Designing a minibinder against a bacterial DUF985 domain-containing protein

Target sequence: MMQDLIRQLDLRPHPEGGHYRETLRLPPGSDGRSRMTAILFLLGPGERSHWHRVDAAELWLWHAGAPLTLAIADEPPLRLGANVTAGERPQALVPADAWQAAWAEQGWALVSCVVAPGFDFAGFELAPPDWQPRG

Starting binder: SEEERKKKLAEKFKNMLLFLKDNAKAESGEPPSPSDLDLSIDDLLDYLYNNKNPKIREFAQKYVDQYRRRLSQ

The structures and outcomes here reflect how a computer model sees the interface, and none was measured in a lab.

Step 1. What do L20F and A26G do to the starting design? Both lie in the binder's first helix, where L20 rests against target F121 and A26 against target R25. Prediction: the variant ranks far lower. The model finds no convincing way to dock it. Phenylalanine may crowd F121, or glycine may loosen the helix.

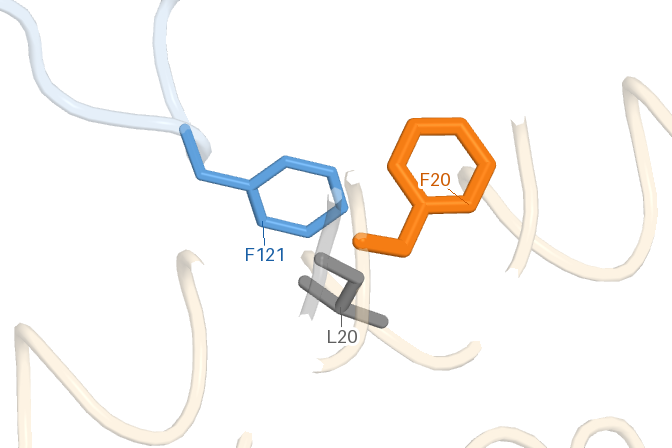
L20F beside target F121, with the old side chain in gray, the new one in orange and target residues in blue. Here and below, any dashes link polar atoms that lie close in one sampled model; the discussion ignores those that don't recur across predictions.

Step 2. How does the binder take F19S with P34I? F19, in helix 1, nestles among target H14, P15, Y20, F119 and F124, while P34, in helix 2, only grazes target D10 and R12. Prediction: the modelled interface deteriorates sharply. No reliable pose emerges, plausibly because a small, polar serine leaves that largely aromatic pocket empty.

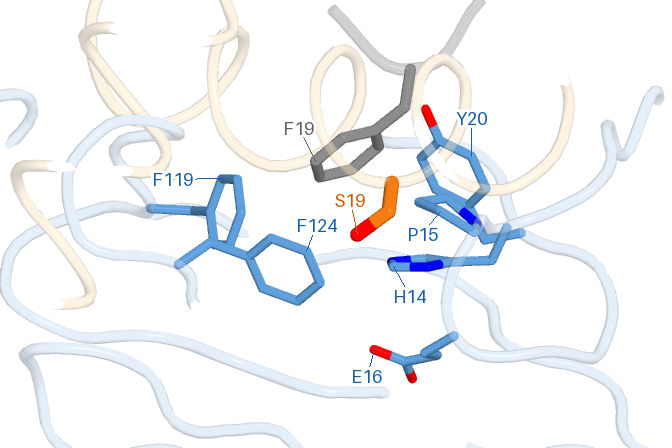
F19S laid onto the earlier design's pose, among target H14, P15, Y20, F119 and F124.

Step 3. What about P34E and F59R? P34 is near target D10, and F59, in helix 4, lies against target F121 and A122. Prediction: this pair ranks lower. R59 still touches F121 and hydrogen-bonds to its backbone, but loses A122. E34 brings a negative charge close to D10, so repulsion may add to the cost of losing the ring.

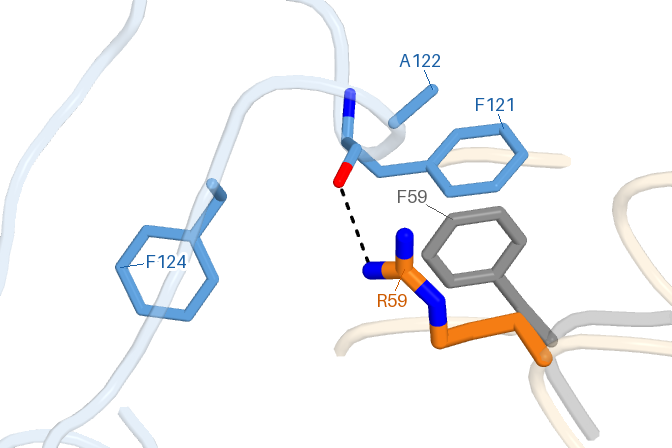
F59R with target F121, A122 and F124.

Step 4. Where do K12R and I56V leave the design? K12, in helix 1, has no lasting target contact, and I56, in helix 4, touches target F121. Prediction: the variant ranks higher and becomes the current lead. The binder's new R12 reaches target P129, V56 stays on F121, and binder N15 now meets target P15. Arginine's broad, flat tip may suit the proline surface, though either substitution could be responsible.

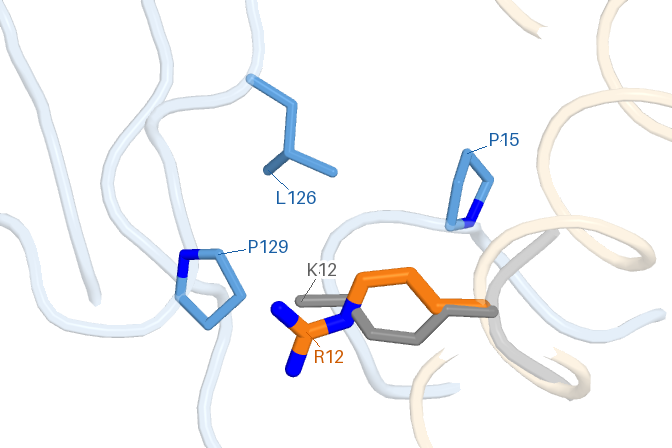
K12R with target P15, L126 and P129.

Step 5. What happens with N15D and Q66M? N15, in helix 1, sits against target P15, while Q66, in helix 4, makes no consistent contact. Prediction: affinity is lower than the lead's in the model. D15 touches target P13 and P15, M66 skims target L126 and P128, and binder M16 loses target F124. A charge may be poorly accommodated against nonpolar prolines.

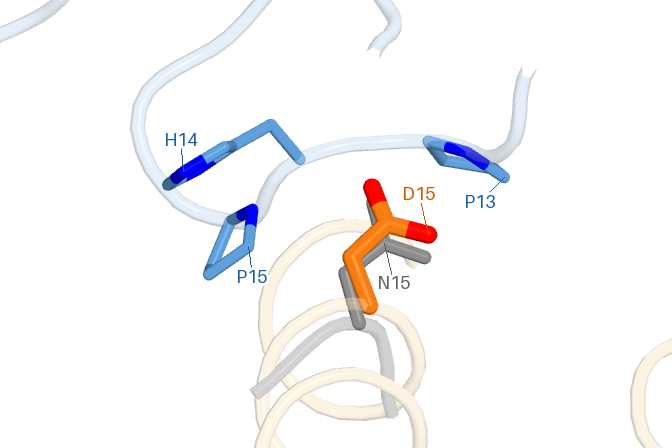
N15D with target P13, H14 and P15.

Step 6. How do F19V and L37Q fare? F19 occupies the aromatic pocket, and L37, in helix 2, leans on target R12. Prediction: the design ranks far below the lead. Its placement on the target is uncertain. Valine is hydrophobic but probably too short to replace the ring, and glutamine may give R12 a poorer surface to lie on.

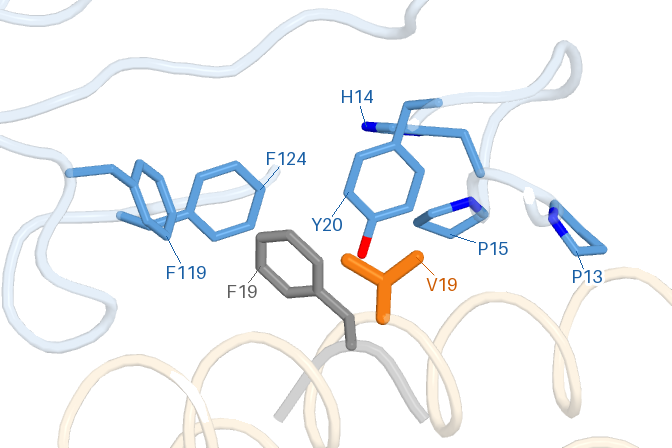
F19V among target P13, H14, P15, Y20, F119 and F124.

Step 7. What comes of S33D and R70F? S33, in a loop, hydrogen-bonds to target R12 through its backbone, and R70, in helix 4, just brushes target P128 and P129. Prediction: the modelled interface improves, and this becomes the current lead. D33 keeps the backbone bond and F70 settles against both prolines. Binder P32 regains a contact with target R12 lost in step 4, while binder M16 leaves target F124 and L126. Aromatic rings often stack well on proline, which may explain the gain, though D33's charge near the arginine could also help.

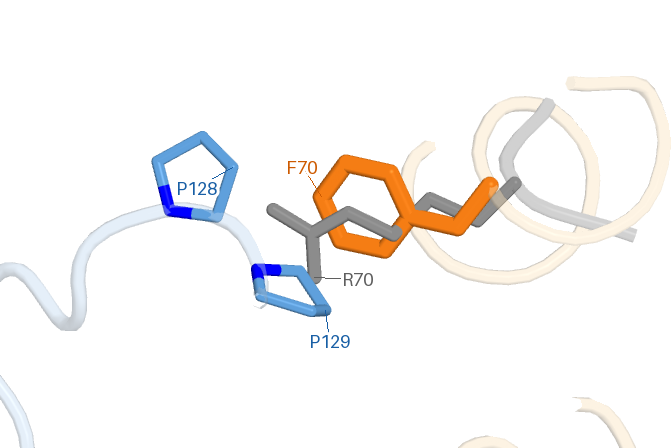
R70F with target P128 and P129.

Step 8. What is the effect of P34S with F70L? P34 lies at the edge of target D10 and R12, and F70 covers target P128 and P129. Prediction: the ranking is essentially unchanged, so the lead stays. S34 is as peripheral as the proline was, and L70 holds on to P129 alone. A ring at position 70 appears not to be essential.

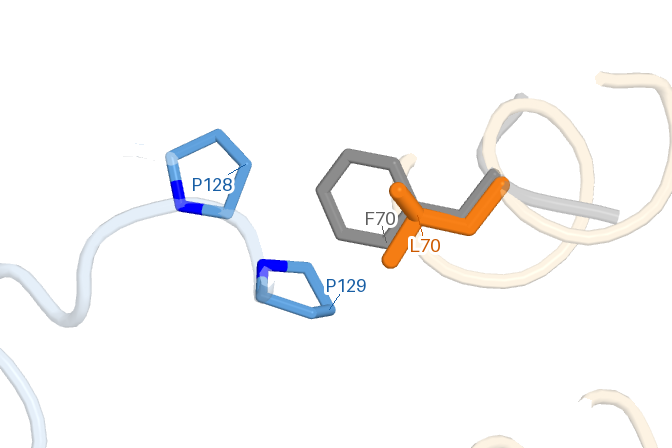
F70L with target P128 and P129.

Step 9. And R12F together with F70I? The lead's R12 lies along target L126 and P129 and hydrogen-bonds to the backbone of target A127, while F70 rests on target P128 and P129. Prediction: computed affinity is much lower. F12 touches target P15 and L126 but cannot make the hydrogen bond, and I70 has no stable contact. Losing both holds on P129 probably matters.

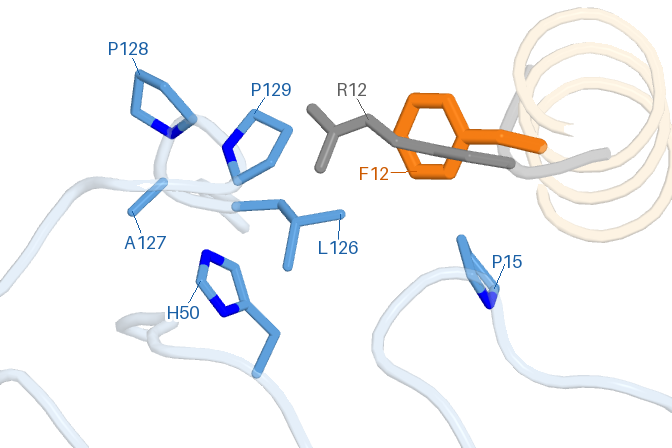
R12F with target P15, L126, A127, P128 and P129.

Step 10. How does helix 4 respond to F59I and Y63F? F59 contacts target F121 and A122, and Y63 only grazes F121. Prediction: the variant ranks much lower. I59 keeps the same partners, but F63 drifts out of contact. Elsewhere, binder N23 loses target F119, A26 loses target R25 and D33 loses its backbone bond, suggesting that the whole binder sits differently.

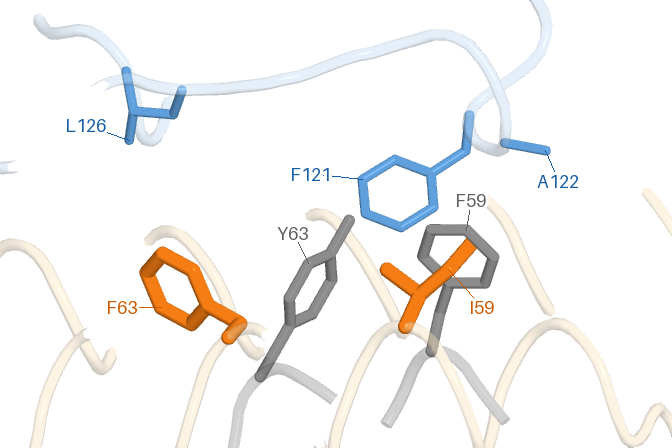
F59I and Y63F with target F121, A122 and L126.

Step 11. What follows from R12I and P34I? Binder R12 engages target L126, A127 and P129, whereas P34 hardly reaches target D10 and R12. Prediction: the modelled interface deteriorates badly. The model cannot place this binder with confidence. Isoleucine, like phenylalanine in step 9, lacks arginine's hydrogen-bonding tip, although P34I, also present in step 2, may share the blame.

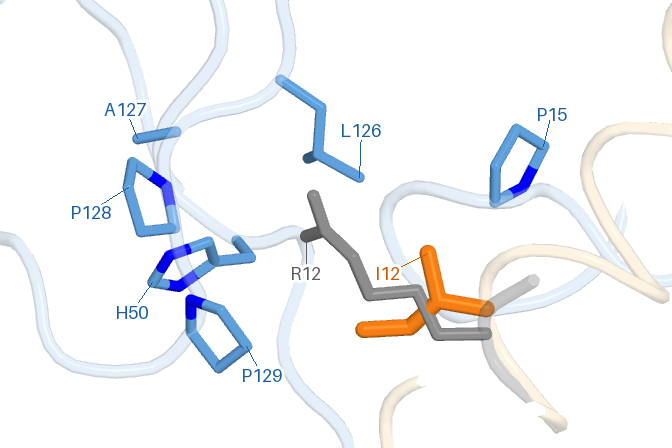
R12I with target P15, L126, A127, P128 and P129.

Step 12. What if F19Y is paired with F59H? F19 fills the pocket around target Y20, F119 and F124, and F59 lies on target F121 and A122. Prediction: this design ranks far lower. Both new rings keep the old partners, and H59 adds a hydrogen bond to A122's backbone, though binder A26 loses target R25. The contacts explain little, but burying more polar rings may be costly.

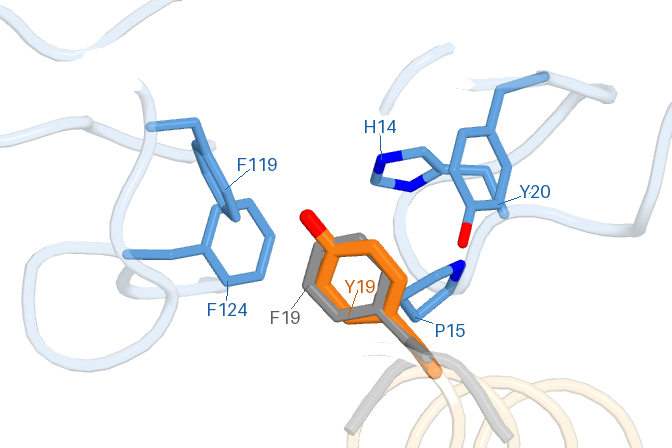
F19Y among target H14, P15, Y20, F119 and F124.

Step 13. What do D22E and E27D change in helix 1? D22 forms a salt bridge with target R12 and a hydrogen bond with target Y20. E27 touches target F121, close to the like charge of target D120. Prediction: expected affinity is far lower. E22 keeps both bonds, but D27 loses touch with the target. Binder N23, A26 and P32 shed contacts while M16 and Y63 gain them at target L126, so side-chain length may affect how the helix is seated.

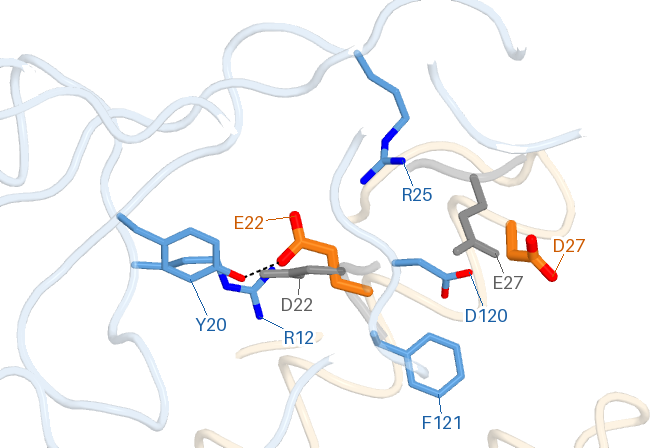
D22E and E27D with target R12, Y20, R25, D120 and F121.

Step 14. How does N23L combine with F70I? N23, in helix 1, sits against target F119 and F121, and F70 against target P128 and P129. Prediction: the ranking falls a long way. L23 keeps both aromatic partners and binder N15 and M16 gain contacts, yet I70 only skims P129. As in step 9, isoleucine seems to fit the prolines poorly, though leucine at 23 may also hurt.

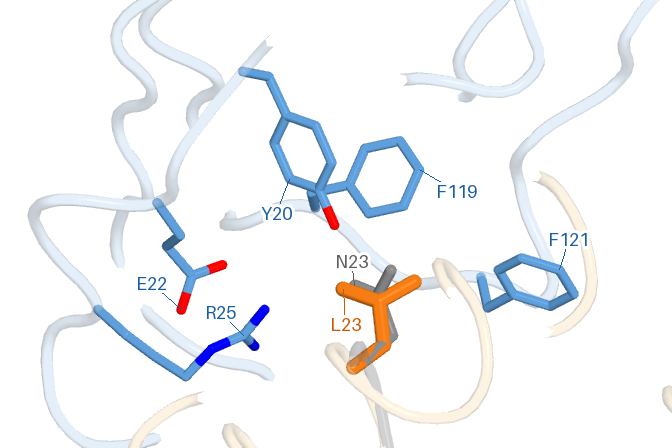
N23L with target Y20, E22, R25, F119 and F121.

Step 15. What results from F19Y with D33P? F19 sits in the aromatic pocket, and D33's backbone hydrogen-bonds to target R12. Prediction: the variant ranks far below the lead. No trustworthy pose is found. Proline restricts the backbone and may distort the loop, while tyrosine's hydroxyl may again be unwelcome in the pocket.

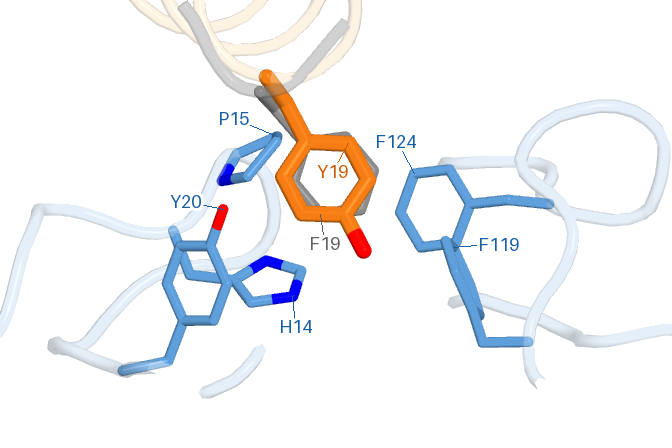
F19Y with target H14, P15, Y20, F119 and F124.

Step 16. How do the neighbors L18Y and F19L behave? L18 lightly brushes target R12 and P13, while F19 contacts target H14, P15, Y20, F119 and F124. Prediction: the modelled interface deteriorates greatly. Y18 lies against target R12 and hydrogen-bonds to it, but binder D22 and P32 no longer nestle against that arginine. L19 misses H14 and F119, so it probably underfills the pocket.

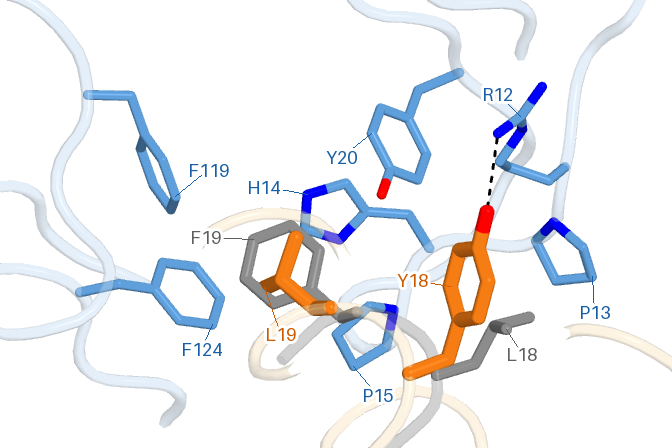
F19L and L18Y with target R12, P13, H14, P15, Y20, F119 and F124.

The best design is the step 7 lead, carrying K12R, S33D, I56V and R70F. It ranks far higher than the start, and its interface is predicted with confidence.

Final binder: SEEERKKKLAERFKNMLLFLKDNAKAESGEPPDPSDLDLSIDDLLDYLYNNKNPKVREFAQKYVDQYRRFLSQ

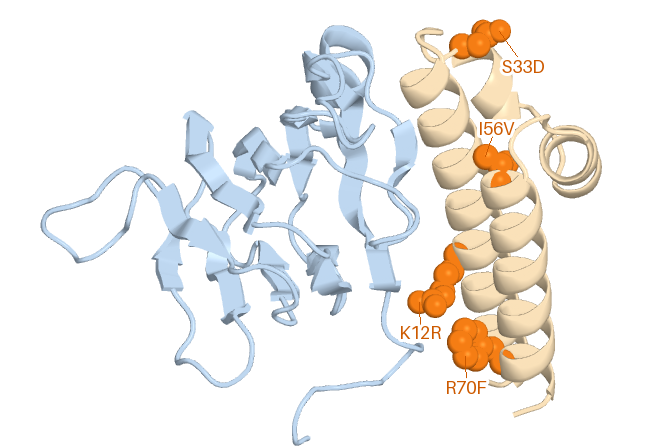
The final complex, with the target in pale blue, the binder in pale orange and side chains that differ from the start as orange spheres.

What does this target want? Substitutions always came in pairs, so lessons about single positions are inferences. The predictions favor phenylalanine at binder position 19, filling the pocket of target H14, P15, Y20, F119 and F124. Every variant with a smaller or more polar residue there ranks far lower. They also favor surrounding target F121 with binder L20, N23, V56 and F59, and holding target R12 with D22's salt bridge, the backbone of residue 33, and nonpolar P32 and L37.

Along target L126 to P129, the predictions favor arginine at binder position 12, offering both surface contact and a hydrogen bond, and phenylalanine or leucine at 70. Binder position 34 seems to tolerate serine. They argue against isoleucine at 70, purely hydrophobic residues at 12, an acid at 34 near target D10, and assuming that a similar side chain at 19, 22, 27 or 59 is a safe swap.